Client: The target is Ubiquitin-like protein 4A from Eucestoda: MEITVKPLGLPAKYIKVSELTTISELLPRVATEYAVDCDTITLLFKGTPLSDKAKTLQEFSIKHGDRVTVVVKPRHQTPVDFETVLNSYLLKNYDRSAAQAIASKFMQLLIKKLDSLSLDDIDRLAVVLSQQSS

The starting minibinder is: SPSSPSKRGRIEEIISLLAPLVPDKIKKALKRIQKKKAKKGISEEEVVEILVEVVMDFLEEQLKRARRQ

Structure prediction before any mutation:
Amino acid sequence: MEITVKPLGLPAKYIKVSELTTISELLPRVATEYAVDCDTITLLFKGTPLSDKAKTLQEFSIKHGDRVTVVVKPRHQTPVDFETVLNSYLLKNYDRSAAQAIASKFMQLLIKKLDSLSLDDIDRLAVVLSQQSS
Amino acid sequence: SPSSPSKRGRIEEIISLLAPLVPDKIKKALKRIQKKKAKKGISEEEVVEILVEVVMDFLEEQLKRARRQ
Repeated sequence: MEITVKPLGLPAKYIKVSELTTISELLPRVATEYAVDCDTITLLFKGTPLSDKAKTLQEFSIKHGDRVTVVVKPRHQTPVDFETVLNSYLLKNYDRSAAQAIASKFMQLLIKKLDSLSLDDIDRLAVVLSQQSS
Repeated sequence: SPSSPSKRGRIEEIISLLAPLVPDKIKKALKRIQKKKAKKGISEEEVVEILVEVVMDFLEEQLKRARRQ
């Protein structure tokens, strides 16, 4: 059977698939069609994310001629959050329990400190940091 | 308690943007922490405060630049 895939701002494409094709099998094919990384893609059907990668198209009730929406994250976004990065550094000198406790308390205190800034300062920081991380 | 939802969302955006920008500063701070730990010990709370201060100093420097523009 054929389905239509459609990312925002790019042409729609037709992909030949089976009713028994899983989402885990579909994702890399869609990624290849648009030359993007598989982990930057989210697939939607009728507004519902296809989150269970082990399910088949049939299990999502996707049929011949149906349209699957492709949401592509910007490829320059950081793939690893700050708490995870900090925890990896702490593990060099702390056991797993202590490293996680420090990282969690760090995040809580950092959020509290940032919350003490004005909304205007928060907006300015977001702009300045976005320019540097690109 | 946390601030309004829109401010909290912007704070979370800032934190996500920090991950690629501060690794060297964090690593340097951890070296200083280990030196202090070996000499007289250090609590987890002191470690947290030092690390937060390093990040906040970086952010305040960025704010000074933005305000001058």

Consultant: All structures and outcomes here are computed predictions, untested by experiment.

Client: Is binding enhanced by I11R+I14V?

Consultant: No, predicted binding is essentially unaltered, so the start remains the working design. In the binder's first helix, Arg11 keeps isoleucine's contacts with target Leu114 and Asp115 and adds a salt bridge to Asp115. The smaller Val14 loses target Leu114, Ile122 and Leu129. Gain and loss may cancel.

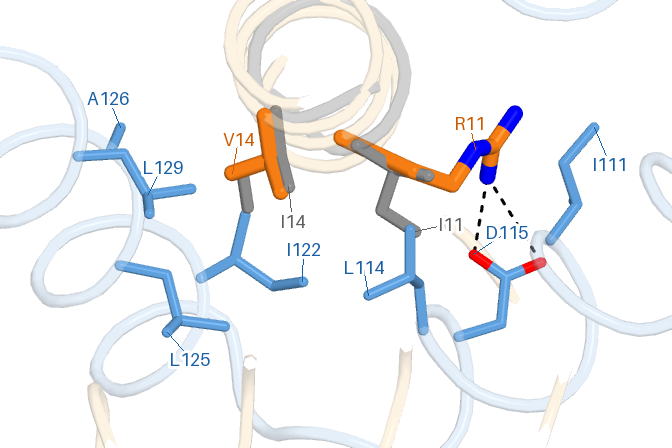
I11R and I14V near target Leu114, Asp115 and Leu125, with old side chains gray, new ones orange and target residues blue. In every panel, a dashed line is a polar contact in that particular model; the text counts only contacts that most of the models share.

Client: Would A19K+A29F make binding worse or better?

Consultant: Worse, by prediction. First-helix Ala19 rests against target Phe82, whereas lysine hydrogen bonds to the target's Val80 backbone instead. Position 29 makes no steady contact either way. Giving up nonpolar packing may be the cost.

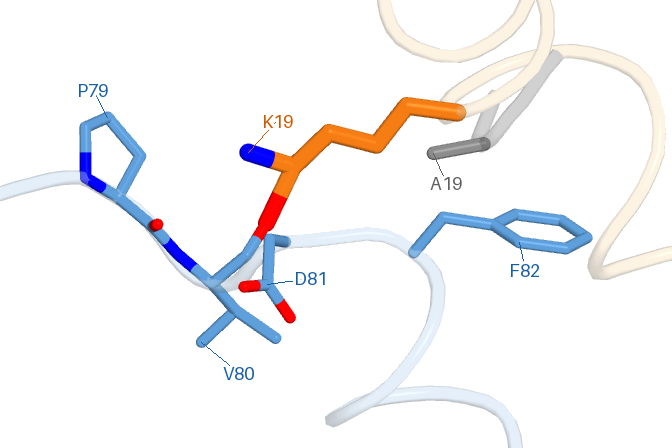
A19K beside target Val80, Asp81 and Phe82.

Client: Does it bind better with L30I+L59V?

Consultant: No, about the same in the model, so neither is kept. Ile30 touches target Tyr89, as leucine does. In the second helix, Val59 keeps target Leu125 and trades Leu129 for Leu114. Both remain aliphatic, which probably suits these nonpolar partners.

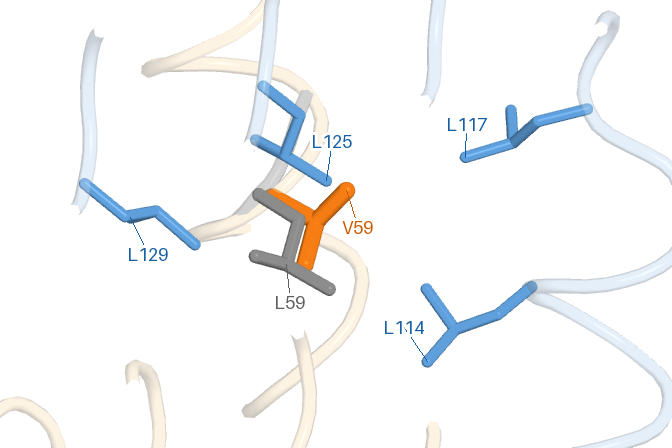
L59V among target Leu114, Leu125 and Leu129.

Client: Can K7F+K27L+Q34D be regarded as beneficial?

Consultant: No, it is predicted to be highly detrimental. All lie in the first helix. Phe7 reaches target Ile122 but cannot make lysine's hydrogen bonds to the backbone of Asp115 and Leu117. Leu27 retains target Tyr89, while Asp34 nearly loses Asn93. The lost polar contacts are plausible causes.

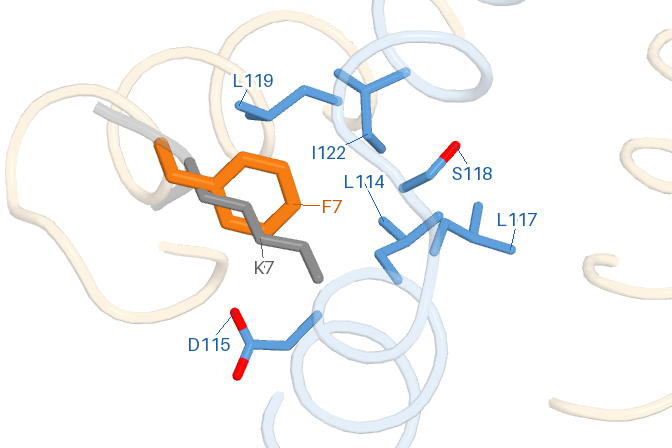
K7F near target Asp115, Leu117 and Ile122, with the old binder overlaid on the new pose.

Client: Does K27R+L51Y enhance binding?

Consultant: No, predicted binding is greatly diminished. Arg27 lets go of target Tyr89. Second-helix Leu51 lies against target Phe106, and tyrosine also reaches Leu90 and Ile102. Its bulk and hydroxyl may fit poorly there, though either mutation could be responsible.

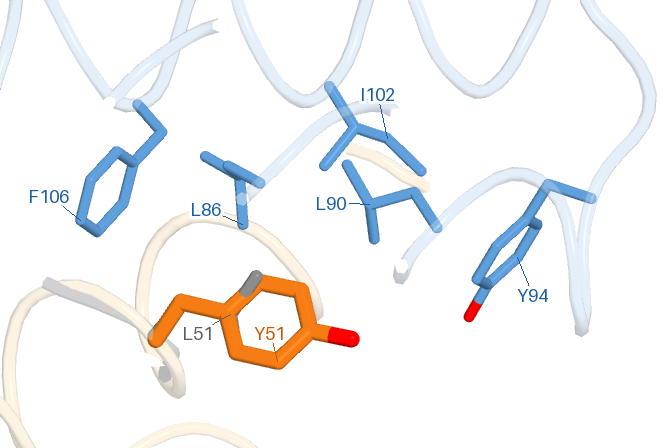
L51Y beside target Leu90, Ile102 and Phe106.

Client: Would L17E+V52T weaken or strengthen binding?

Consultant: Weaken it, the model suggests. First-helix Glu17 keeps target Leu129 and Ser130 and adds a hydrogen bond to Ser133. Second-helix Thr52 keeps target Phe106 and Leu109. Both put polar groups against hydrophobic residues, which may cost more than the bond repays.

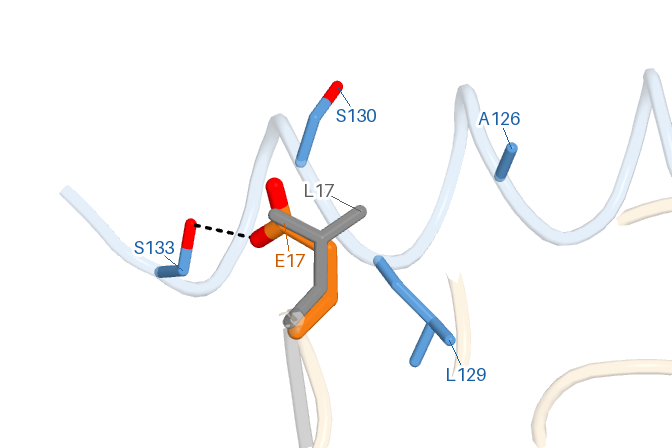
L17E near target Leu129, Ser130 and Ser133.

Client: Is binding better with R10I+K37R?

Consultant: Yes, predicted binding is better, and this becomes the working design. In the first helix, Ile10 gives up arginine's salt bridge to target Asp123 but stays against Ile122, a good nonpolar match. Lys37 only grazes target Asn93 and Tyr94, whereas arginine hydrogen bonds to the Asn93 backbone and leans on Tyr94. Either change could supply the gain.

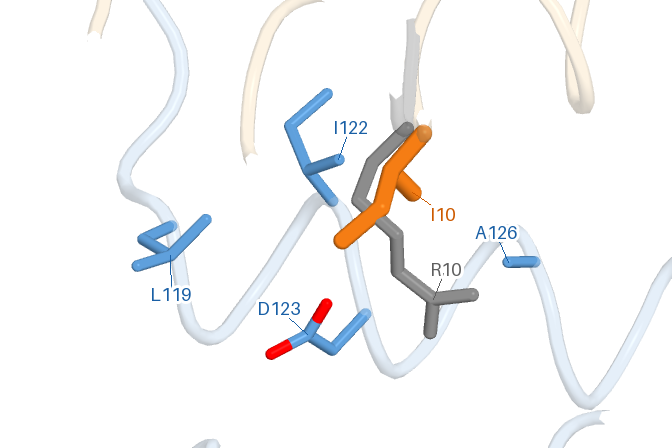
R10I near target Ile122 and Asp123, with the old binder overlaid on the new pose.

Client: Is G9M+V22I beneficial?

Consultant: No, it is computed to be very detrimental. In the first helix, Gly9 has no steady partner, but methionine touches target Thr42, outside the main site, and binder Ile10 leaves target Ile122 for Leu8. Ile22 keeps valine's contact with target Phe82. The rearrangement may disturb the original fit.

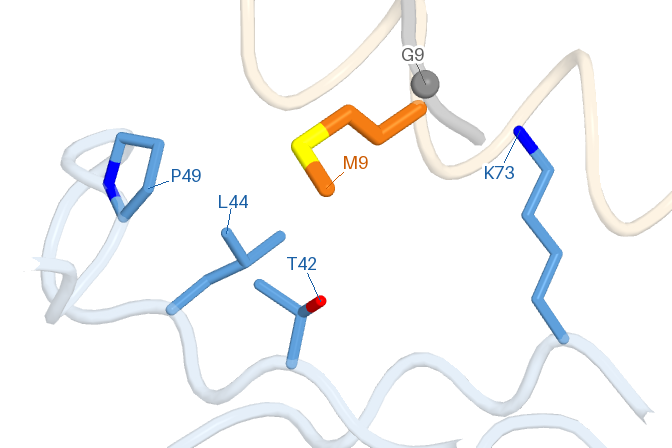
G9M near target Thr42 and Leu44.

Client: Is binding enhanced by S3G+L18V+V48A?

Consultant: Yes, enhanced in the prediction, and all carry into the working design. Gly3 drops a marginal contact with target Asp115. First-helix Val18 switches from target Leu129 to Phe82. Second-helix Ala48 keeps target Lys105 and Phe106 but loses Ile102 and Leu109. Smaller side chains may let the helices settle better, though no mutation can be credited alone.

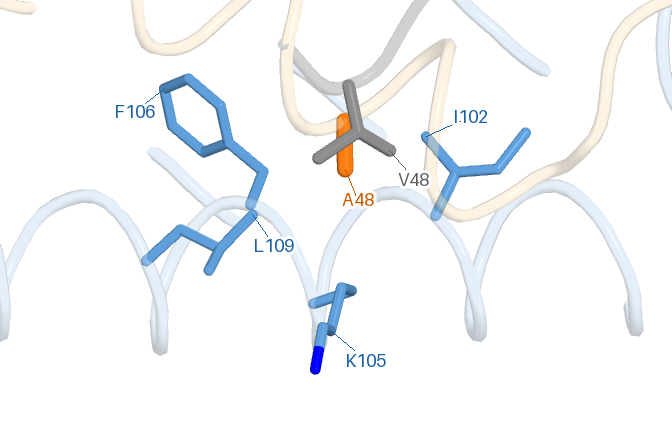
V48A facing target Ile102, Lys105, Phe106 and Leu109.

Client: Would L30G+I42M+L63W be worse or better?

Consultant: Far worse by prediction, with no reliable placement of the binder, so the new contacts are unknown. Glycine removes the side chain meeting target Tyr89 and may loosen the first helix. Loop residue Ile42 only brushes target Tyr94. Tryptophan may crowd target Asp121 and Leu125, where second-helix Leu63 sits.

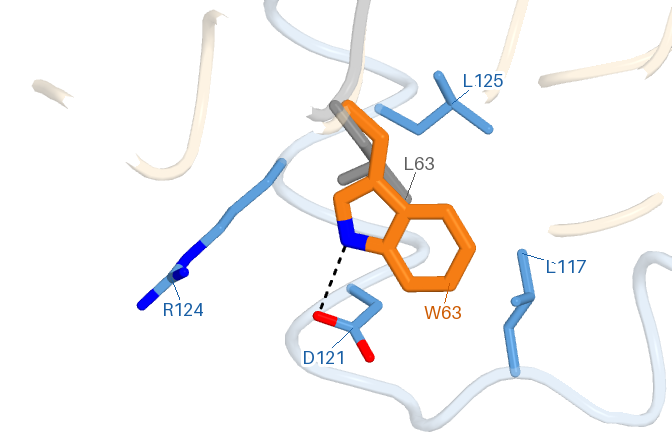
L63W with target Asp121, Arg124 and Leu125.

Client: Does I14L+E45K bind better?

Consultant: No, the prediction is about the same, and neither is kept. Leu14 retains target Ile122 and Leu125, exchanging Ala126 and Leu129 for Leu114. Second-helix Glu45 touches target Lys105, while lysine hardly does, perhaps because like charges repel. Position 14 seems to accept different aliphatic shapes.

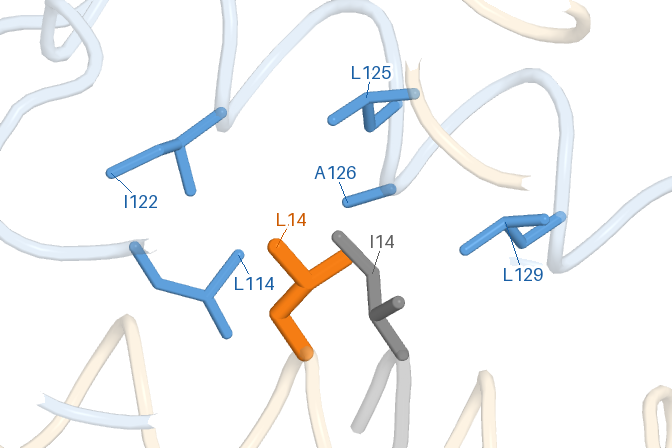
I14L among target Leu114, Ile122 and Leu125.

Client: Can R37F+L59G+L63I be considered beneficial?

Consultant: No, it is predicted to be severely detrimental, and the model cannot place the binder with confidence. Phe37 cannot form arginine's hydrogen bond to target Asn93, Gly59 has no side chain to offer target Leu125 and Leu129, and Ile63 changes the shape facing Leu125. Any of these could contribute.

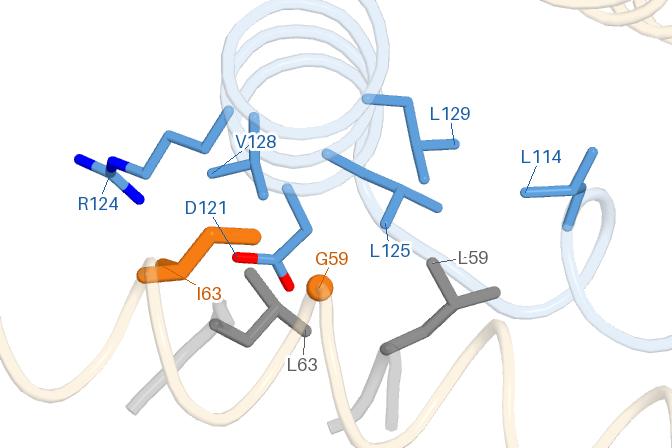
L59G and L63I with target Asp121, Leu125 and Leu129.

Client: Does V18L+K27A+L59F enhance binding?

Consultant: No, modelled binding is diminished. Leu18 still meets target Phe82, Ala27 still meets Tyr89, and Phe59 adds Leu114 to Leu125 and Leu129. However, binder Ile15 and Ile26 both lose Phe82, so added bulk may displace the first helix.

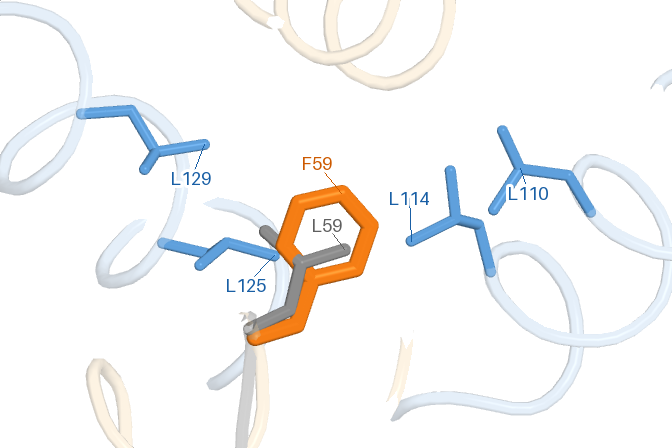
L59F among target Leu114, Leu125 and Leu129.

Client: Would L17T+V22F hurt or help?

Consultant: It is expected to hurt greatly. Thr17 keeps target Leu129 but loses Ser130. Phe22 loses valine's hold on target Phe82, as does binder Ile26. Both enlargements at 22 come in much poorer variants, suggesting limited room, though neither occurs alone.

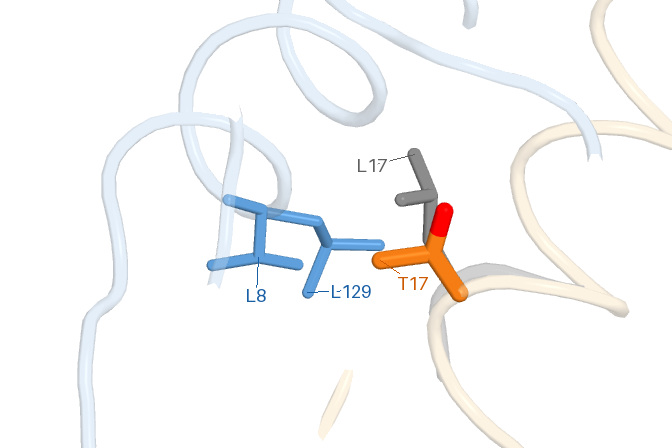
L17T with target Leu8 and Leu129, with the old binder overlaid on the new pose.

Client: Is binding better with L51I+A66G?

Consultant: No, much worse in the prediction. Leu51 spans target Leu86 and Phe106 in the working design, but isoleucine reaches only Phe106. Position 66 skims target Val128 either way. Leucine's shape may matter, although both replacements could also destabilize the second helix.

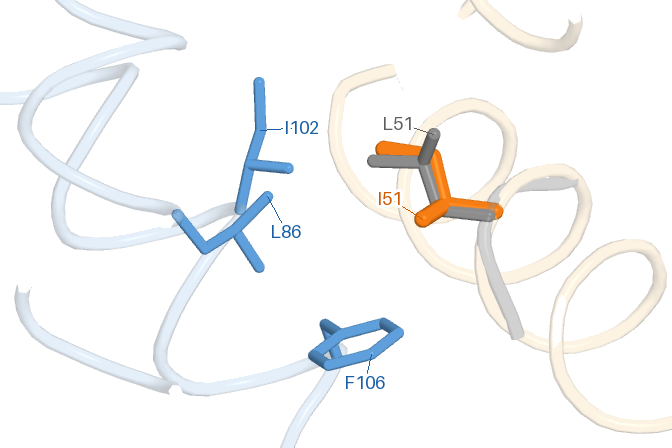
L51I near target Leu86 and Phe106.

Client: Is L17M+P23D+Q62L beneficial?

Consultant: No, it is computed to be inconsequential and is not kept. Met17 preserves leucine's contacts and adds target Ala126. First-helix Asp23 hydrogen bonds to target Tyr89, which proline scarcely touches, but binder Ile26 and Leu30 lose that ring. Second-helix Leu62 trades a hydrogen bond with target Gln132 for packing against Val128 and Leu129. These exchanges may balance.

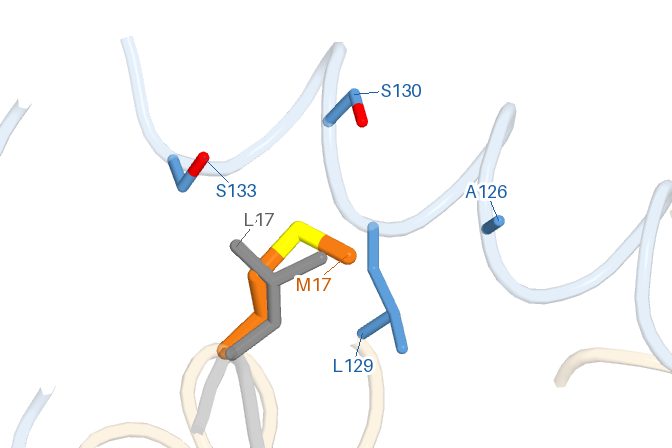
L17M beside target Ala126, Leu129 and Ser130.

Client: Is binding enhanced by P20K+E44Y?

Consultant: No, predicted binding is essentially unaltered, so neither is kept. First-helix Lys20 rests on target Val80, which proline only grazes. Second-helix Tyr44 adds target Tyr94 to glutamate's contacts with Ala98 and Ile102. The contacts do not explain why this brings no gain.

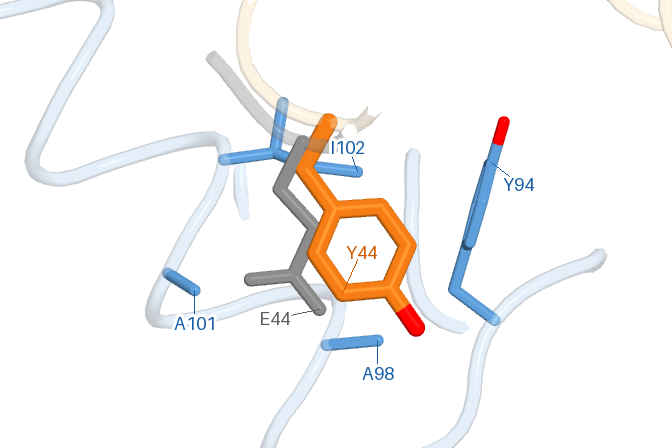
P20K's companion mutation E44Y near target Tyr94, Ala98 and Ile102.

Client: Which design is best overall?

Consultant: The working design with S3G+R10I+L18V+K37R+V48A has a confidently modelled interface and is predicted to bind better than the start: SPGSPSKRGIIEEIISLVAPLVPDKIKKALKRIQKKRAKKGISEEEVAEILVEVVMDFLEEQLKRARRQ

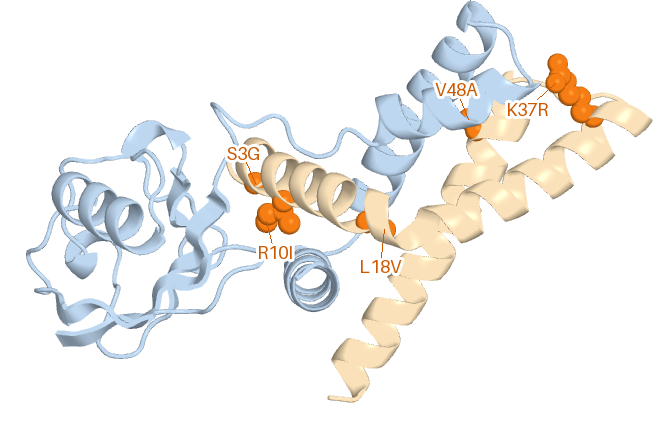
The final complex, with the target pale blue, the binder pale orange and side chains that differ from the start as orange spheres.

Client: What does this target want from a binder?

Consultant: The predictions favor two helices presenting mostly aliphatic side chains. Binder Ile15, Val18, Ala19, Val22 and Ile26 gather around target Phe82. Ala48, Leu51, Val52 and Val55 cover target Phe106, while Ile10, Ile14, Leu17, Leu59 and Leu63 line the stretch from target Ile122 to Leu129. At the edges, binder Lys7 and Arg37 supply hydrogen bonds to the target backbone.

Mutations always come in groups, so individual preferences are inferences. The predictions lean toward leucine at 51, valine at 22, small side chains at 18 and 48, and leucine or methionine at 17, with latitude among aliphatics at 14 and 59. They argue against aromatics at 7, 22, 51, 59 and 63, polar groups at 17 and 52, and glycine at 30 or 59. Extra contacts alone do not reliably improve predicted binding.